Single-residue edits to a helical minibinder against a bacterial thioredoxin

The target was a thioredoxin from Gammaproteobacteria incertae sedis, possibly one domain of the full protein: MNLTQHHPLNLTGPHLPGGTKGGYHRPMQETLFQTIVSPDALKECIRREPAVLIWFTGPGCRLCQDLKPRVATLIGARFPRLALVEVDCARSPEAAAQSRVFSVPTLQIYFEGQHFITKGRSFSLTELSSDLERPYQLFFG

The starting design was a minibinder of 66 residues: MEEELEEMIEEAMKGLFEMLQMFMQNYEEGEGGGEGSEEKEKLFDRLFRAWVELQRLLKRLKEQQQ

The predicted pose of the binder on its target:
Amino acid sequence: MNLTQHHPLNLTGPHLPGGTKGGYHRPMQETLFQTIVSPDALKECIRREPAVLIWFTGPGCRLCQDLKPRVATLIGARFPRLALVEVDCARSPEAAAQSRVFSVPTLQIYFEGQHFITKGRSFSLTELSSDLERPYQLFFG
Amino acid sequence: MEEELEEMIEEAMKGLFEMLQMFMQNYEEGEGGGEGSEEKEKLFDRLFRAWVELQRLLKRLKEQQQ
Repeated sequence: MNLTQHHPLNLTGPHLPGGTKGGYHRPMQETLFQTIVSPDALKECIRREPAVLIWFTGPGCRLCQDLKPRVATLIGARFPRLALVEVDCARSPEAAAQSRVFSVPTLQIYFEGQHFITKGRSFSLTELSSDLERPYQLFFG
Repeated sequence: MEEELEEMIEEAMKGLFEMLQMFMQNYEEGEGGGEGSEEKEKLFDRLFRAWVELQRLLKRLKEQQQ
């Protein structure tokens, strides 16, 4: 349960305690975040994707490095219809500023182009999962 | 008139978002809370659906301006 031995490469198995979500969708880049390099690219992603998680990171952030693969594993296992994208705030400071992100790590989740969840600094993966479960079920469901 | 309507929809979405955030901040108990927990969950569901529906409506209105 605290042990995440599984890779989130497929949608075939639960990796965390909790219910299994039905439905298979086309595979996304399972454990890899798609890198966004400009504010226009970020806006396009938010507009185009039905639901997206944006991971804001930066150089020298050890917490970012530790949490990122764990977030990717959780999302791939339980919320696979969320697109995963990454913004390096040092390389794309305008994109971070437009998102009102002031520190890293921060994640934001959008549904239908609108911001819904922000988690920053330290958050538990259990907290993220609990917050996302009902909105995800209602949105896709 | 259409721009005024879009602004009104955006303001309603902002209000819904704030209510949804209050629900999320106040729900720290596990599953199966007390009597009011079921009523709050049903209200959350309705507010979230309304929030999504307004987003879709706003998208359609902006597309009509093309």

The site centred on a stretch of target strand and loop from Phe111 to Ile117, together with a helix carrying Asp131, Arg134, Pro135, Leu138 and Phe139. The binder met it with two helices. The first lay mainly along target Gln114 to Ile117, while the second reached from Arg134 across the hydrophobic residues to Glu112. All complexes described here were computed, and the binding outcomes are predictions drawn from them, not measurements. Each mutant carried one edit to the best design so far, called the parent.

For the E18D mutant, binding was expected to be stronger than the parent's. Position 18, in the binder's first helix, made no steady contact with the target as either glutamate or the shorter aspartate, so the contacts do not explain the gain. The mutant became the parent.

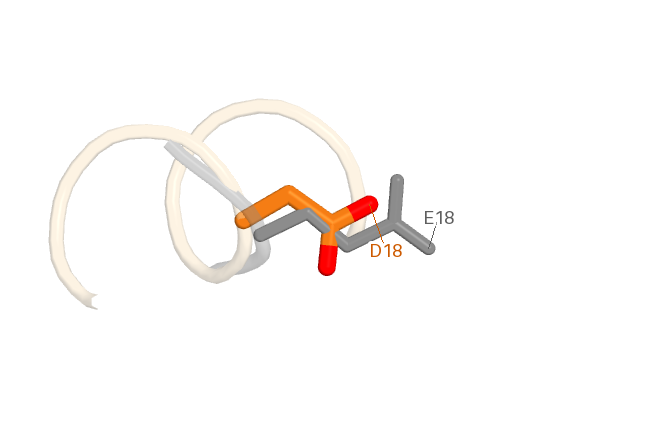
E18D, with no target residue near enough to draw, in the close-up colours of gray for the old side chain, orange for the new and blue for the target. Dashes in these pictures mark polar contacts in a single prediction; only those that persist from model to model count as bonds in the text.

The prediction for F17M was a large loss of binding. Binder Phe17, in the first helix, had rested against target His115 and Phe116, and with methionine there the complex could not be modelled with confidence. A flexible chain may be a poor substitute for a flat ring against these two target rings. The parent was retained.

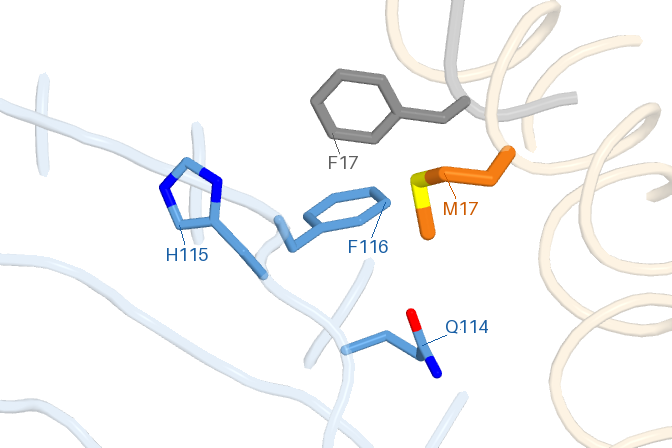
F17M, shown with target Gln114, His115 and Phe116.

With F48V, computed binding was greatly weakened relative to the parent. Phe48, in the binder's second helix, had sat among target Phe111, Phe116, Pro135, Leu138 and Phe139. The mutant had no reliable placement, probably because valine is too small to fill this hydrophobic patch, and Phe48 was kept.

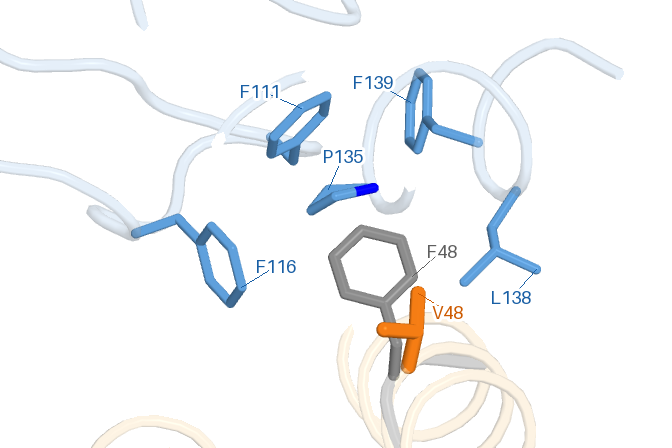
F48V laid onto the parent's pose, with target Phe111, Phe116, Pro135, Leu138 and Phe139.

The F44M mutant showed sharply reduced binding in the model. In the parent, Phe44 of the second helix lay against target Arg134, Pro135 and Leu138. Methionine preserved hydrophobicity but gave no convincing complex, which suggested that the shape of the ring mattered. The edit was dropped.

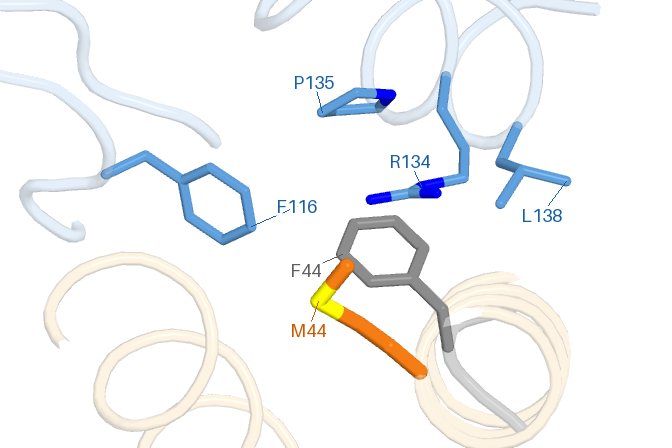
F44M, shown with target Phe116, Arg134, Pro135 and Leu138.

Under F17E, predicted affinity fell steeply. The binder ring that had covered target His115 and Phe116 gave way to a carboxylate, and the binder's position became uncertain. As with methionine, loss of the ring was a likely cause, here perhaps compounded by the cost of burying a charge. Phe17 stayed.

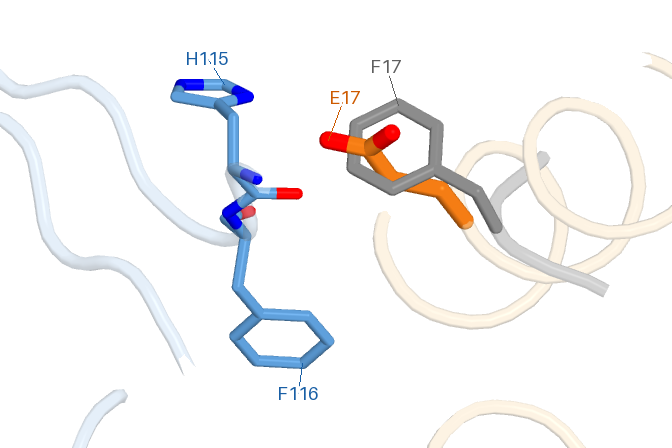
F17E beside target His115 and Phe116.

For V52A, binding was expected to be far weaker than the parent's. Binder Val52, in the second helix, had touched target Phe139, and the alanine mutant could not be placed reliably. Even this small contact may have been needed to close the edge of the hydrophobic patch. The edit was not kept.

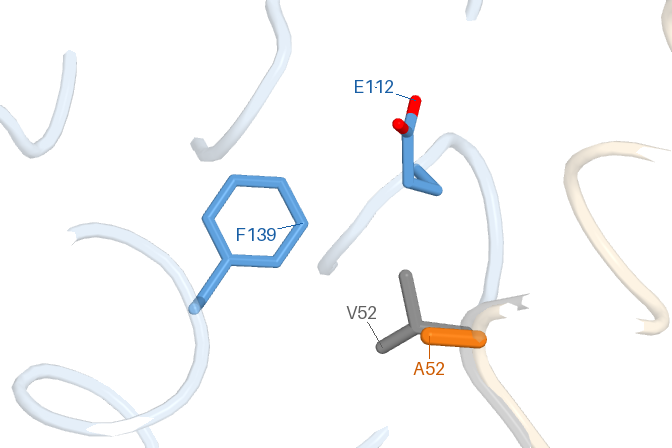
V52A laid onto the parent's pose, with target Glu112 and Phe139.

The computed result for L20V was a large loss. Leu20 had reached from the binder's first helix to target Phe116, whereas valine yielded no well-defined complex. Valine is shorter and, being branched next to the backbone, less suited to a helix; either property could have contributed. The parent stood.

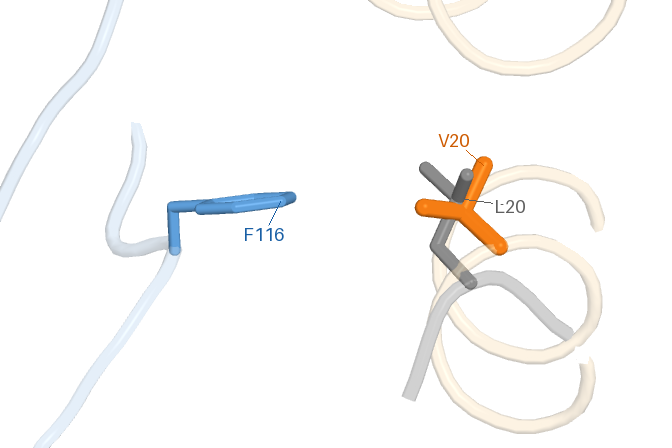
L20V beside target Phe116.

With Y27K, predicted binding improved relative to the parent. Tyr27, late in the binder's first helix, had only grazed target Ser130, but lysine formed hydrogen bonds to both its side chain and its backbone. Binder Glu28 also ceased to sit close to the like charge of target Asp131. A flexible, positive donor plausibly suited this polar, partly acidic margin better than a ring did. The parent now carried E18D/Y27K.

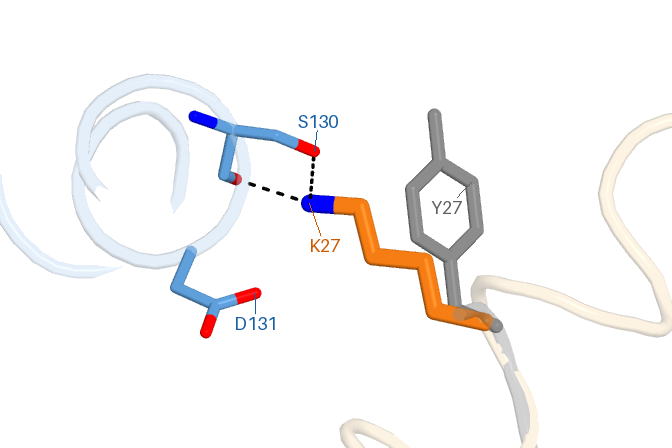
Y27K, shown with target Ser130 and Asp131.

Made on this parent, the F17M mutant showed greatly reduced binding in the prediction. Methionine kept the contact with target Phe116 but not that with His115. Binder Met13 also parted from target Gln114, and binder Phe44 from target Leu138, suggesting that the ring helped to seat the wider interface. The edit was discarded.

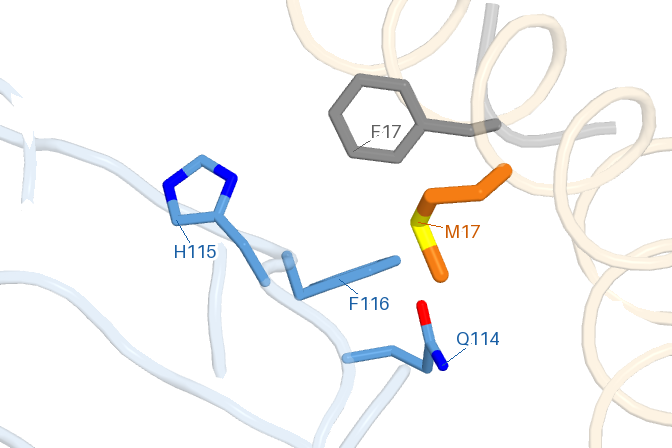
F17M, shown with target Gln114, His115 and Phe116.

Under R49A, modelled affinity dropped sharply. Arg49, in the binder's second helix, had been near the like charge of target Arg134, so its removal might have seemed helpful. Alanine made no steady contact, and binder Asp45 gained packing against Arg134. However, binder Lys27 lost its hydrogen bond to the backbone of target Ser130, and binder Phe44 lost target Leu138. These indirect shifts may account for part of the loss. Arg49 was retained.

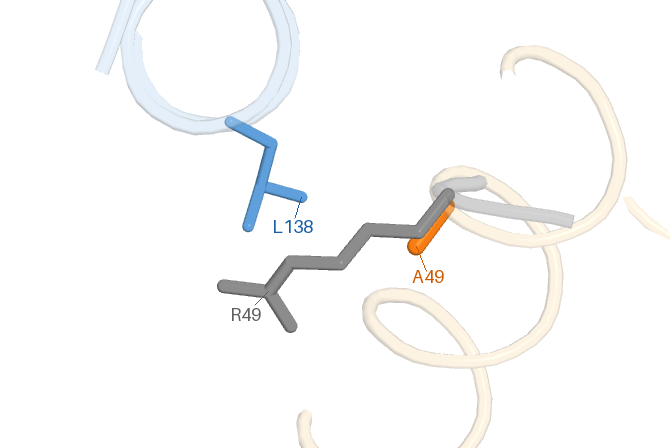
R49A beside target Leu138.

For F44L, the expectation was much weaker binding than the parent's. With leucine replacing the binder ring that had met target Arg134, Pro135 and Leu138, no trustworthy arrangement emerged. Taken with F44M, this implied that the surface called for a broad aromatic face and that hydrophobicity alone was insufficient. The parent was unchanged.

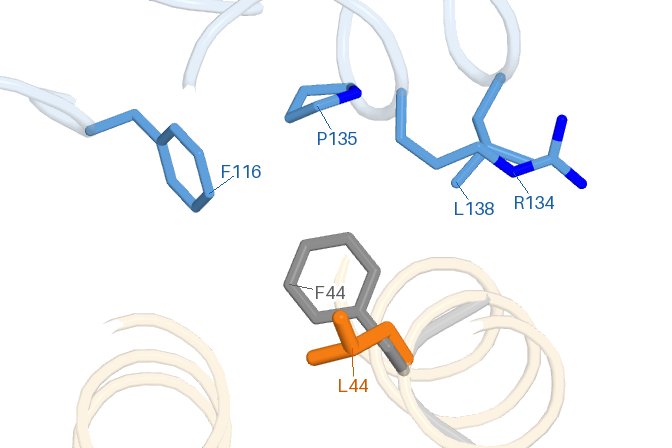
F44L laid onto the parent's pose, with target Phe116, Arg134, Pro135 and Leu138.

The prediction for G36A was essentially no change in binding. Position 36 lay in the loop between the binder's helices, and neither glycine nor alanine engaged the target steadily. The loop apparently tolerated an added methyl group, but the edit was not carried forward.

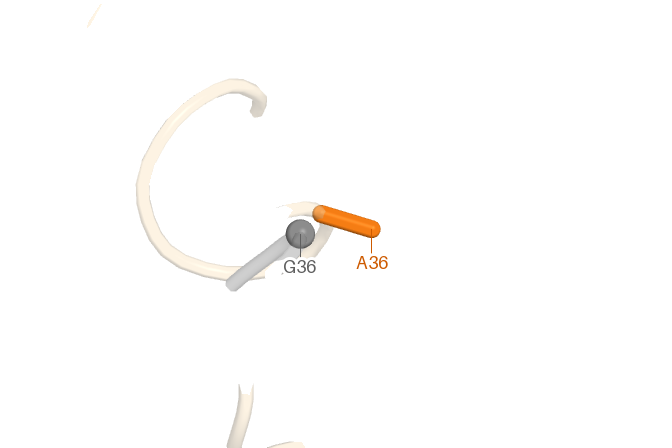
G36A, with no target residue near enough to draw.

With E53A, computed binding weakened relative to the parent. Neither residue at this position in the binder's second helix made steady contact with the target, which left the result unexplained by the interface. An effect on the binder's own structure or charge was possible. Glu53 was kept.

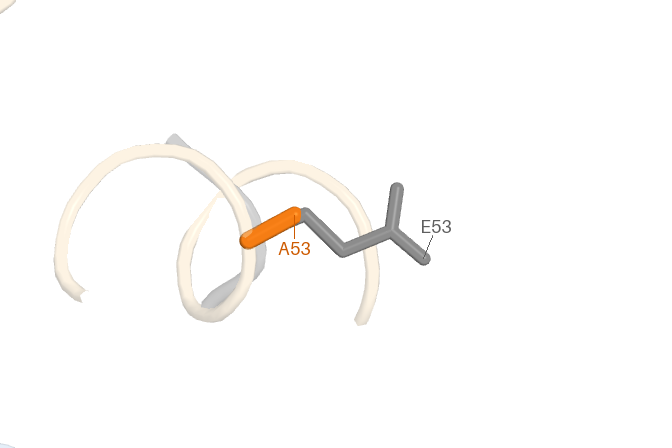
E53A, with no target residue close enough to appear.

The R56Y mutant showed much poorer predicted binding. Arg56, in the binder's second helix, had lain against Glu112 in the target loop and formed a salt bridge with it. Tyrosine made no lasting contact, and loss of the charge pair was the likely cause. The edit was rejected.

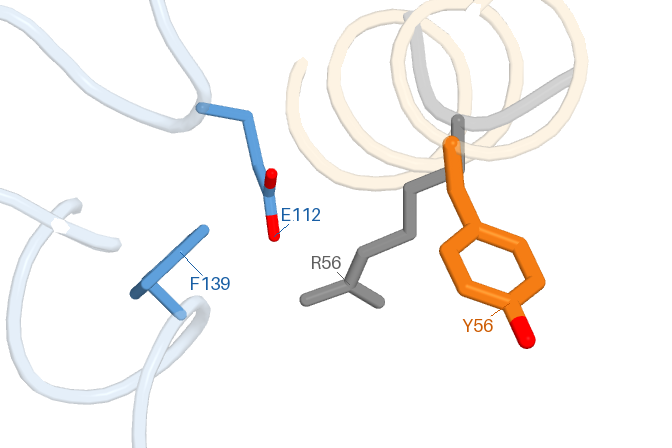
R56Y, shown with target Glu112 and Phe139.

Under E31T, predicted affinity held about steady. This binder loop position had no stable target contact before or after the edit. Binder Glu28 came close to target Asp131 again, but that pairing of like charges carried no evident net cost. The parent remained in place.

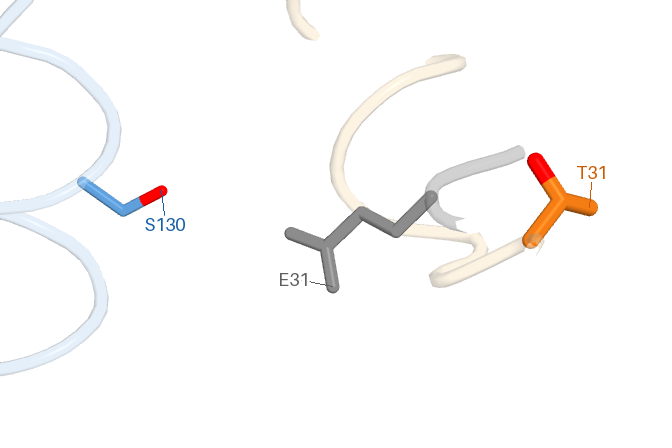
E31T, shown with target Ser130.

For E28R, binding was expected to be stronger than the parent's. Glu28, at the end of the binder's first helix, had sat near the like charge of target Glu127. Arginine lay against both Glu127 and Asp131 and formed salt bridges with them. Turning repulsion into attraction apparently outweighed the costs: Arg28 was close to the positive target Lys119, binder Met24 lost contact with target Ile117, and binder Lys27 lost its bond to the backbone of target Ser130. The parent became E18D/Y27K/E28R.

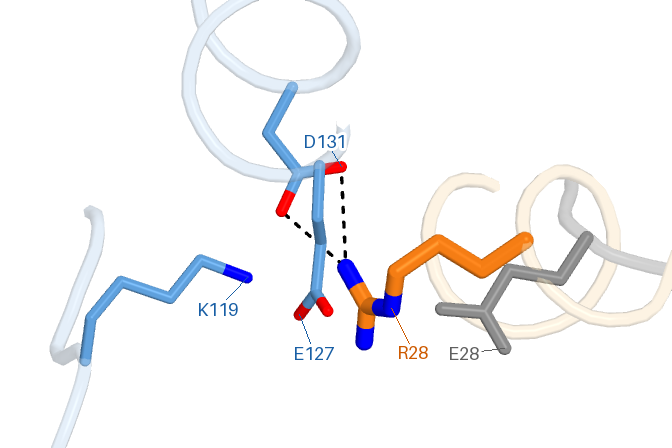
E28R, shown with target Lys119, Glu127 and Asp131.

The computed result for F17M on this parent was a loss, though a less severe one than before. Methionine again held target Phe116 and gave up His115, while binder Arg28 no longer packed against target Asp131. A preference for phenylalanine on three different parents supported the inference that its ring was needed to span both target residues. Phe17 was retained.

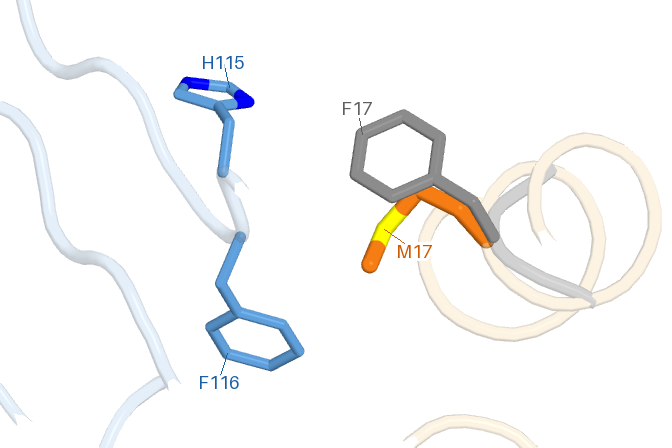
F17M beside target His115 and Phe116.

With W51F, predicted binding was about unchanged relative to the parent. Trp51, in the binder's second helix, had contacted target Phe111, Gln114, His115 and Phe116. Phenylalanine kept only Gln114 and Phe116, and binder Gln55 lost its hydrogen bond to Gln114. The smaller ring seemed to supply the packing that mattered, but it offered no clear advantage and was not adopted.

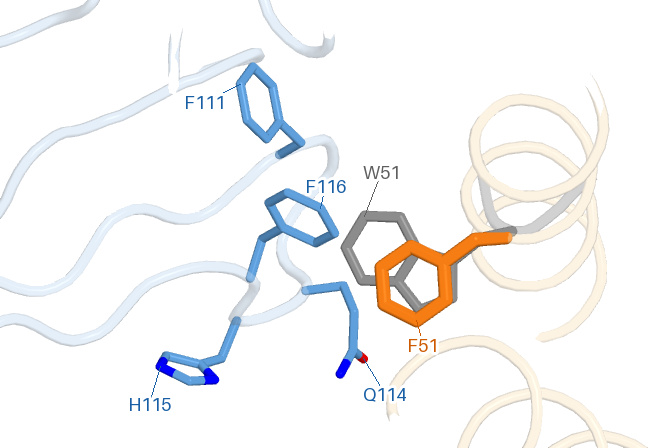
W51F, shown with target Phe111, Gln114, His115 and Phe116.

The Q21R mutant showed greatly reduced binding in the model. Gln21, in the binder's first helix, had hydrogen-bonded to the backbone of target Phe116, whereas arginine found no steady partner. Binder Met24 regained target Ile117, but packing was lost between binder Phe17 and target His115, and between binder Arg28 and target Asp131. An amide can both donate and accept hydrogen bonds, and probably fitted the strand backbone as the longer, charged arginine could not. Gln21 was kept.

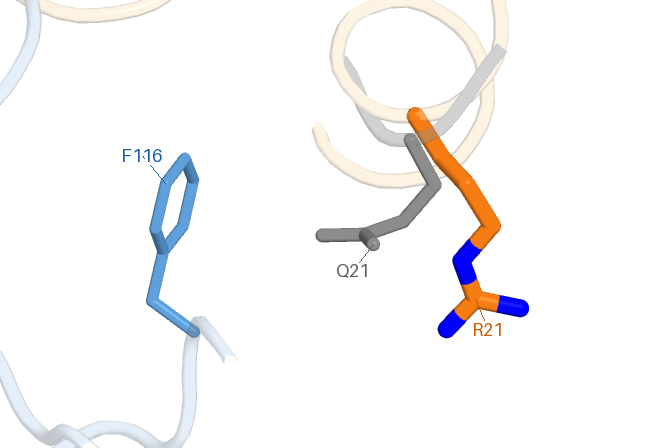
Q21R beside target Phe116.

The best design overall was therefore E18D/Y27K/E28R: MEEELEEMIEEAMKGLFDMLQMFMQNKREGEGGGEGSEEKEKLFDRLFRAWVELQRLLKRLKEQQQ

Its predicted binding was far better than that of the starting design, and its interface was modelled with moderate confidence.

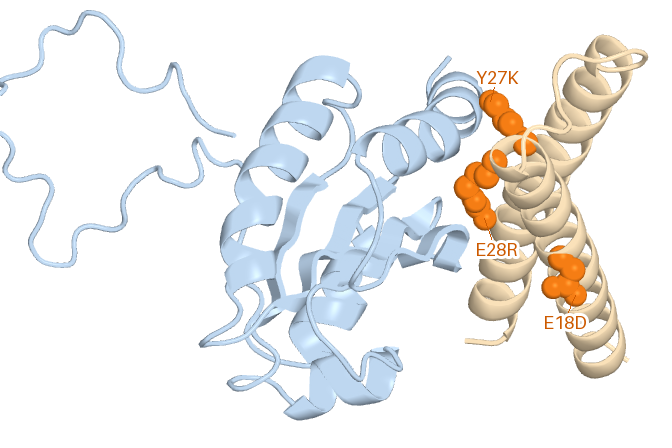
The whole final complex, with the target in pale blue, the binder in pale orange and the side chains changed by E18D/Y27K/E28R as orange spheres.

Taken together, the predictions favored a binder that covers the target's hydrophobic patch with large, closely fitting side chains. Binder Phe48 occupied its centre, Phe17 spanned target His115 and Phe116, and Phe44 lay over Arg134, Pro135 and Leu138. Every non-aromatic replacement tried at these positions fared worse, as did shortening binder Leu20 or Val52. Position 51 accepted either tryptophan or phenylalanine.

Around that core, the predictions favored matched polar groups: glutamine at binder position 21 for the backbone of target Phe116, arginine at 28 for Glu127 and Asp131, and arginine at 56 for Glu112, which binder Gln55 and Lys59 also engaged in the final model. Lysine was preferred to tyrosine at 27, although its bonds to target Ser130 did not persist in that model. Binder Asp18, Arg49 and Glu53 were favored without a clear direct attraction to the target, so such positions should not be assumed free to vary. The changes to avoid, on this computed evidence, were smaller or more flexible residues in place of the phenylalanines, charge in the hydrophobic core, arginine against the strand backbone, and loss of the positive residues facing the target's acidic margins.